# Fitting a helical minibinder to an archaeal peroxiredoxin

How does a binder cover a hydrophobic patch that has charged groups right beside it? The target, a peroxiredoxin from Archaea, poses this problem on a largely helical surface, where alanine, leucine and proline lie close to arginine and aspartate. A partner has to match both the shape of the nonpolar side chains and the chemistry of their polar neighbours.

Target sequence: MNDKVLFVFMTGRENMAKLLANIGMAGKIKSVDPNITVEMIFLTPAVEVLNKKQVIFRPIIDTIKDAKKVGVKVVACEVAMKNVGLDKEDIEDGLVDEYAPIGGIYVLNKIKEGYEVLTI

Starting minibinder, 91 residues: MNEEVIRELEELMEKGELSREEAIEFIRRRMPEVDEEIREEAEKMLRRLEEGEEIDEEKLYAFILVLGYAAFMGGEASESHKELLRRLANQ

Every complex here is a computed model, and every binding outcome is a prediction, not a measurement. Each design is built from and compared with the parent sequence, meaning the best design so far.

## Helices 4 and 5 against the target's proline and alanine

Where does A62K with L84F belong: stronger binder, weaker binder or no change?

Prediction: A much weaker binder. In the parent sequence, Ala62 on helix 4 rests on target Pro59, and Leu84 on helix 5 lies against target Arg58 and Pro59. The variant has no reliable bound arrangement. Both substitutions add bulk near the proline, so crowding is plausible, but their effects cannot be separated.

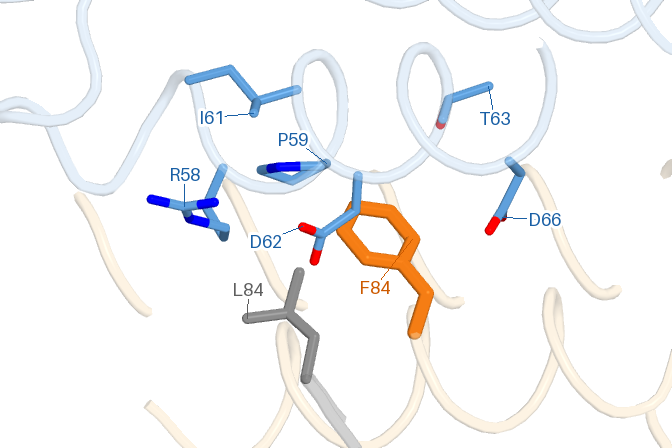
L84F laid onto the parent's pose near target Arg58, Pro59 and Asp62, with the old side chain gray, the new one orange and target residues blue. In every panel, a dashed line is a polar contact in that particular model; the description keeps to bonds found in a majority of the models.

How would you rate F72Y as a modification to binding?

Prediction: Beneficial, most likely. Binder Phe72 on helix 4 only grazes target Ala21, whereas Tyr72 packs against it. Tyrosine keeps the aromatic ring and adds a hydroxyl, but no hydrogen bond to the target appears, so closer packing is the likelier explanation. F72Y is carried forward.

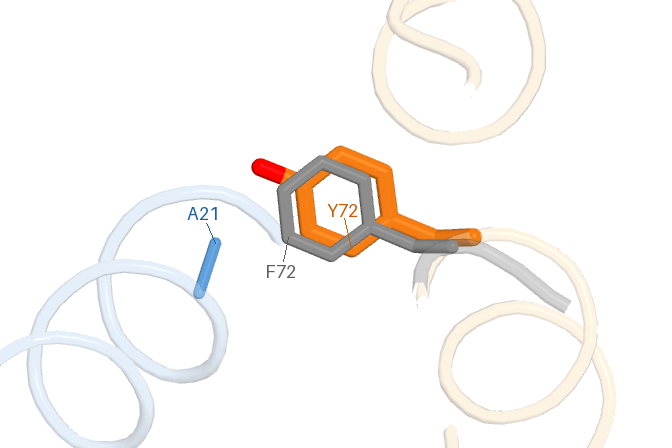
F72Y beside target Ala21.

Is A62Y expected to strengthen or weaken binding?

Prediction: It weakens binding greatly. Binder Ala62 meets target Pro59 with just a methyl side chain, and with tyrosine there the model cannot place the binder convincingly. The helix probably approaches the target too closely to admit a ring.

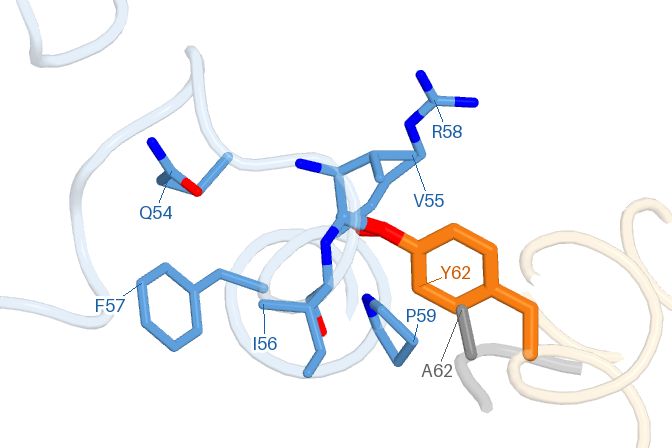
A62Y with target Val55, Ile56 and Pro59.

Relative to the parent sequence, is L84Y a tighter or a looser binder?

Prediction: Far looser. Binder Leu84 fits against target Arg58 and Pro59, while the tyrosine design yields no dependable complex. Leucine can pack on both a proline ring and the hydrocarbon stem of arginine, and a longer, rigid aromatic group may not fit the same space.

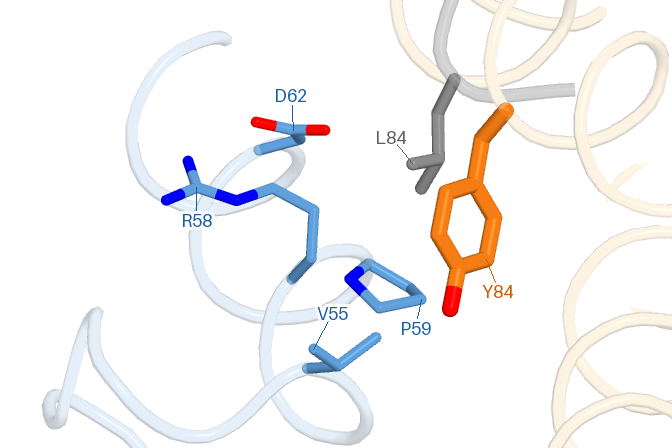
L84Y with target Val55, Arg58, Pro59 and Asp62.

## Along helix 4 and across to helix 1

How would you characterise the binding outcome of E58Q?

Prediction: Severely impaired binding. Binder Glu58 on helix 4 leans on target Ile56, and glutamine leaves the binding mode uncertain. The two side chains are nearly the same size, which suggests that the negative charge matters, although contact with an isoleucine does not explain why.

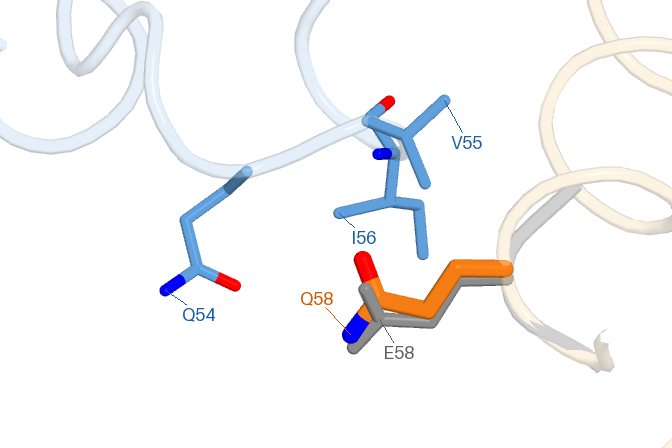
E58Q laid onto the parent's pose, with target Gln54, Val55 and Ile56.

Does Y72Q give a stronger binder, a weaker binder or no change?

Prediction: A much weaker binder. The parent's Tyr72 covers target Ala21, but with glutamine no clear docking emerges. Since phenylalanine and tyrosine both support a modelled complex, a flat ring probably suits this position better than a flexible polar amide.

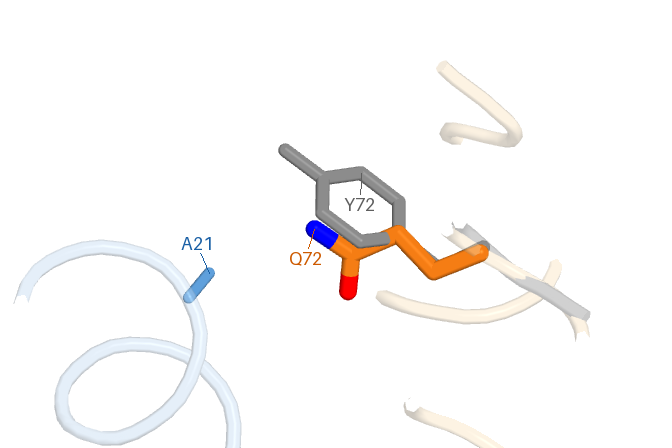
Y72Q laid onto the parent's pose, with target Ala21.

How does V66W with Y69F rate as a modification?

Prediction: Very harmful, most likely. On the parent's helix 4, Val66 touches target Pro59, and Tyr69 lies over target Leu20 and Ala21. The variant cannot be positioned reliably. Tryptophan may overfill the space by the proline, though the loss of the tyrosine hydroxyl could also contribute.

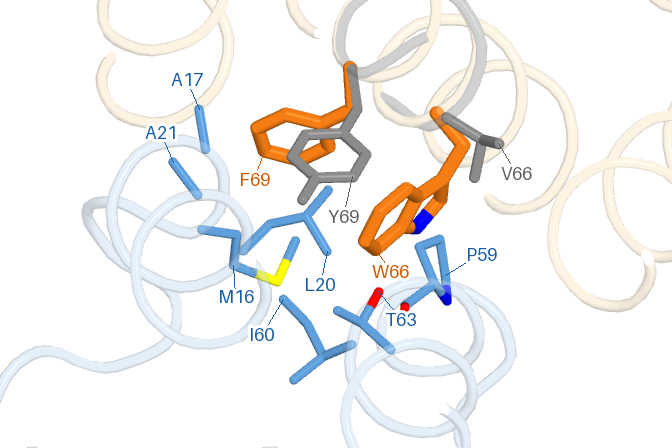
V66W and Y69F laid onto the parent's pose, with target Leu20, Ala21, Pro59 and Thr63.

Should I6K with E58D strengthen or weaken binding?

Prediction: The pair weakens it sharply. Binder Ile6 on helix 1 brushes target Ala17 and Ala21, while binder Glu58 contacts target Ile56. No trustworthy complex remains after the substitutions. Aspartate preserves the charge at 58, whereas lysine brings a new charge toward two methyl groups. That makes I6K the likelier culprit, but this design does not isolate it.

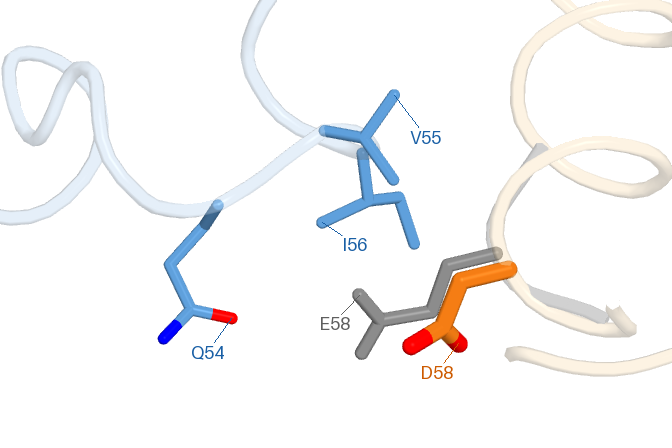
E58D laid onto the parent's pose, with target Gln54, Val55 and Ile56.

Is the design with L65W and L84Y tighter or looser than the parent sequence?

Prediction: Far looser. Binder Leu65 sits at the heart of the interface, against target Met16, Ala17, Leu20 and Pro59, and binder Leu84 meets target Arg58 and Pro59. With both enlarged, the model finds no convincing fit. L84Y is already very damaging alone, so the result says little about tryptophan at 65.

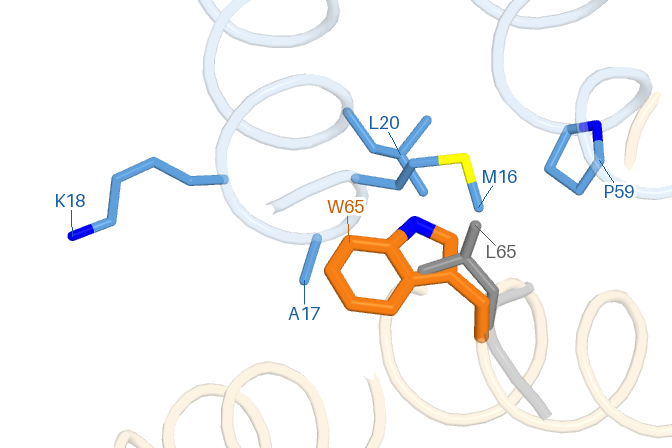
L65W laid onto the parent's pose, with target Met16, Ala17, Leu20 and Pro59.

What binding outcome would you expect from E14S with Y61Q?

Prediction: Improved binding. Binder position 14 on helix 1 makes no lasting target contact as glutamate or serine. On helix 4, Tyr61 packs against target Ile56, which Gln61 only skims. These contacts do not explain the gain, and neither substitution can take sole credit. Both enter the parent sequence.

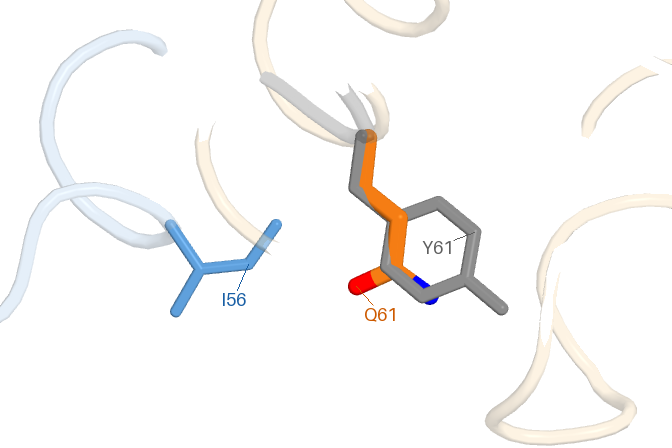
Y61Q beside target Ile56.

Which bin fits L65K: stronger binder, weaker binder or no change?

Prediction: A much weaker binder. Target Met16, Ala17, Leu20 and Pro59 give binder Leu65 hydrophobic surroundings, and the lysine design has no well-defined placement. Burying its charge here would probably strip away water without supplying a compensating partner.

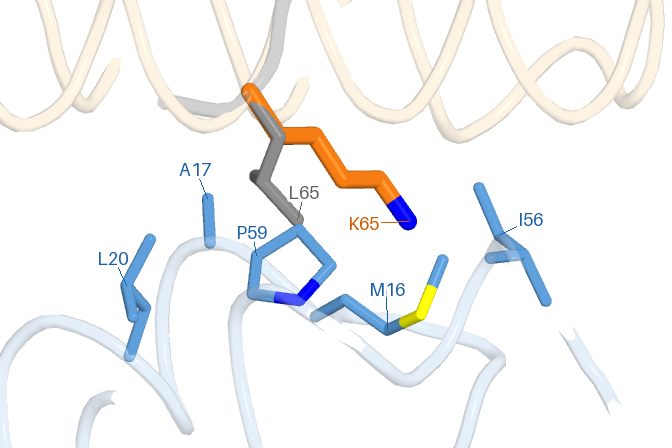
L65K laid onto the parent's pose, with target Met16, Ala17, Leu20 and Pro59.

## The polar rim and the patch it borders

How would you rate E58D with R87E?

Prediction: Beneficial, most likely. Binder Asp58 keeps the negative charge of Glu58 and its packing on target Ile56. On helix 5, Arg87 has no steady target contact in the parent sequence, though in the starting design it lies near the like-charged target Arg58. Glu87 forms a salt bridge with that arginine, and binder His81 gains a hydrogen bond to the backbone of target Pro59. Charge pairing is a plausible reason for the gain, but neither substitution is tested alone. Both are kept.

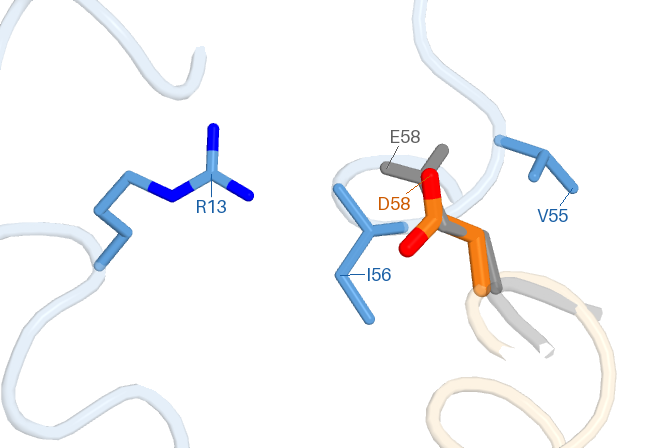
E58D with target Arg13, Val55 and Ile56.

Is E10L with Y69V expected to strengthen or weaken binding?

Prediction: The pair weakens it greatly. Binder Glu10 both touches and hydrogen-bonds to target Asn15, and leucine retains only the packing. Binder Val69 still reaches target Leu20, as Tyr69 does, and binder His81 now contacts that leucine too. The lost hydrogen bond, the much smaller side chain at 69, or both may account for the decline.

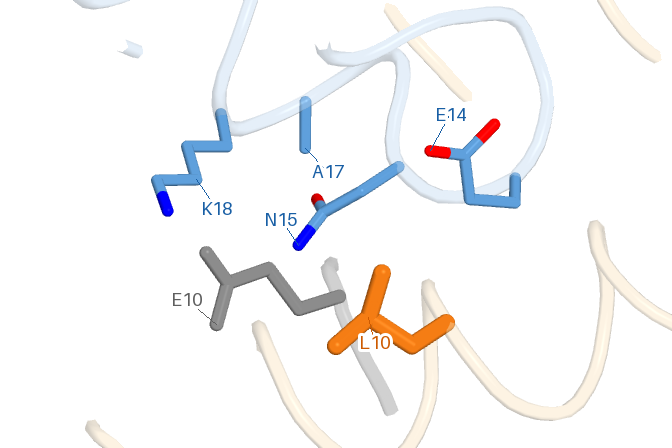
E10L with target Glu14, Asn15, Ala17 and Lys18.

Compared with the parent sequence, does S80V bind more tightly or more loosely?

Prediction: Neither; computed affinity is about the same. Serine and valine at this helix 5 position both lie against target Asp62. Elsewhere, binder Gln61 settles onto target Ile56, while binder His81 loses its hydrogen bond to the backbone of target Pro59. These shifts may offset each other. The parent sequence keeps Ser80.

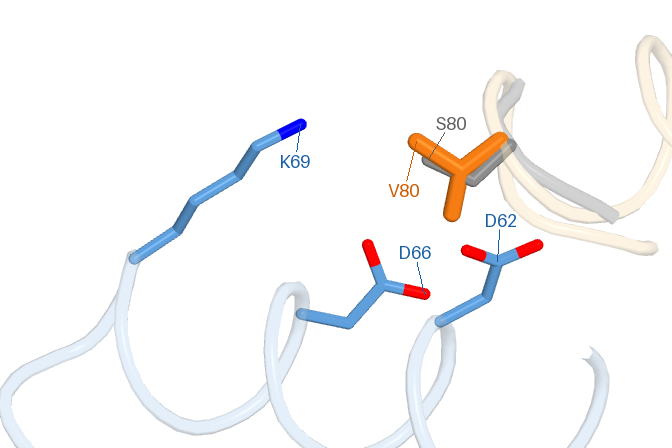
S80V with target Asp62, Asp66 and Lys69.

How would you characterise binding after A62F and Y72F?

Prediction: Severely impaired. In this parent, Ala62 rests on target Pro59 and Tyr72 only lightly touches target Ala21. The variant gives no credible bound structure. Y72F undoes an earlier gain, but Phe72 is compatible with the starting complex, so the ring at 62 is the main suspect, echoing A62Y.

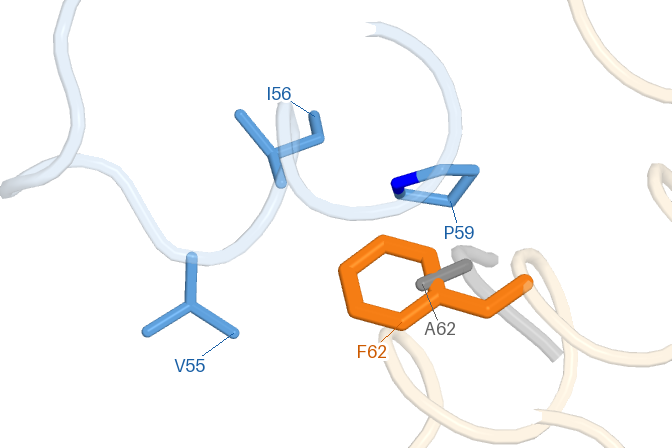
A62F with target Val55, Ile56 and Pro59.

Would you sort K59E with L84V as stronger, weaker or unchanged?

Prediction: A much weaker binder. Binder position 59 on helix 4 stays against target Val55 despite its reversed charge. Binder Val84 keeps leucine's contact with target Arg58 but no longer reaches Pro59, while binder Gln61 gains packing on target Ile56. Uncovering the proline may be costly, although the charge reversal could matter as well.

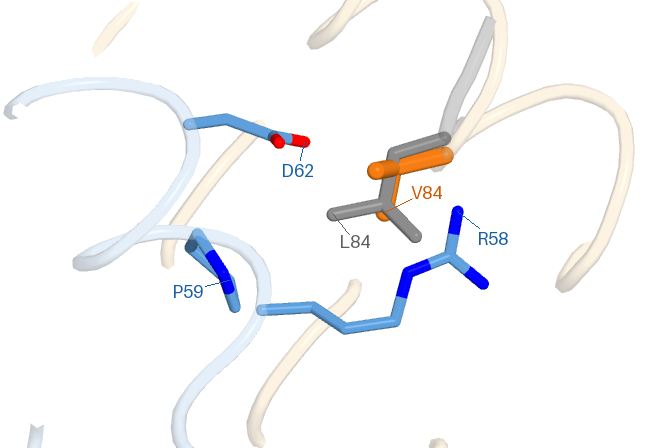
L84V with target Arg58, Pro59 and Asp62.

How does I6L rate as a modification to binding?

Prediction: Beneficial, most likely. Binder Ile6 hardly reaches target Ala17 and Ala21, whereas Leu6 packs against both. Binder Gln61 also closes onto target Ile56. Leucine has the same atoms as isoleucine but branches farther from the backbone, which probably presents its methyl groups better to the two alanines. I6L is kept.

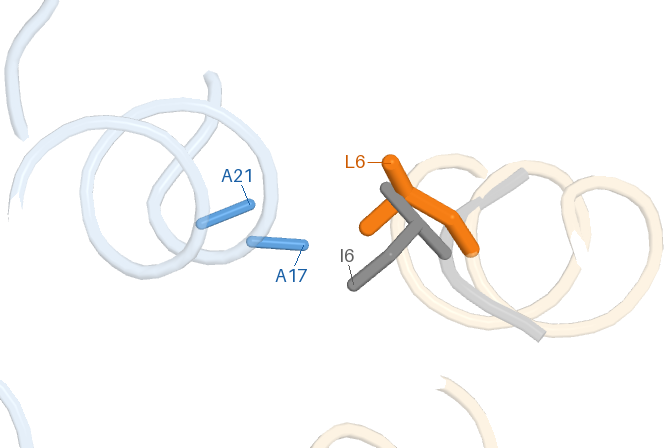
I6L with target Ala17 and Ala21.

## The whole interface

The best design overall carries I6L, E14S, E58D, Y61Q, F72Y and R87E, and it is predicted to bind far better than the starting sequence, with a confidently modelled interface.

Final sequence: MNEEVLRELEELMSKGELSREEAIEFIRRRMPEVDEEIREEAEKMLRRLEEGEEIDEDKLQAFILVLGYAAYMGGEASESHKELLRELANQ

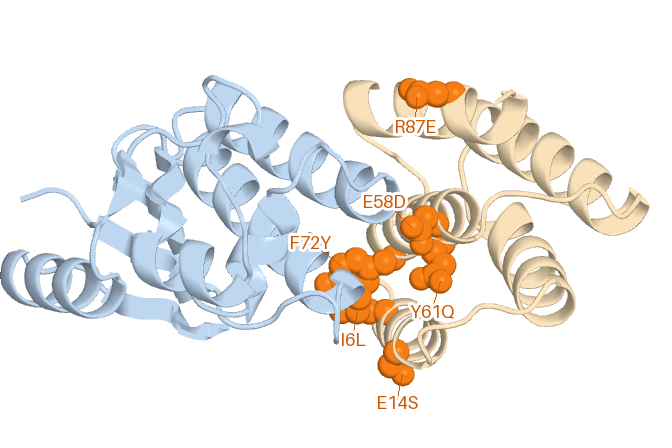
The final complex, with the target pale blue, the binder pale orange and side chains that differ from the start as orange spheres.

What does this target want from a binder? The predictions favor a closely fitted nonpolar centre. Binder Leu65 spans target Met16, Ala17, Leu20 and Pro59, while binder Ala62, Val66 and Leu84 surround the proline. Binder Leu6, Leu9 and Tyr69 together cover target Ala17, Leu20 and Ala21. Tyrosine is the best residue tried at binder position 72, although it is not among the final design's firm contacts.

Around this centre, the predictions favor polar partners. Binder Glu10 hydrogen-bonds to target Asn15, binder Ser78 and Ser80 to target Asp66, and binder His81 to target Thr63 and the Pro59 backbone. Binder Glu87 pairs with target Arg58. Binder Asp58, Lys59 and Gln61 line target Val55 and Ile56, with an acidic side chain apparently preferred at 58. Position 80 also tolerates valine.

The predictions argue most directly against tyrosine at binder positions 62 or 84, lysine at 65, and glutamine at 58 or 72. Paired substitutions add less certain warnings against a charge at 6, bulk at 66, losing the hydrogen bond at 10, and shrinking 69 or 84. Overall, they favor small or medium aliphatic side chains around the proline, with matching charges and hydrogen bonds at the rim.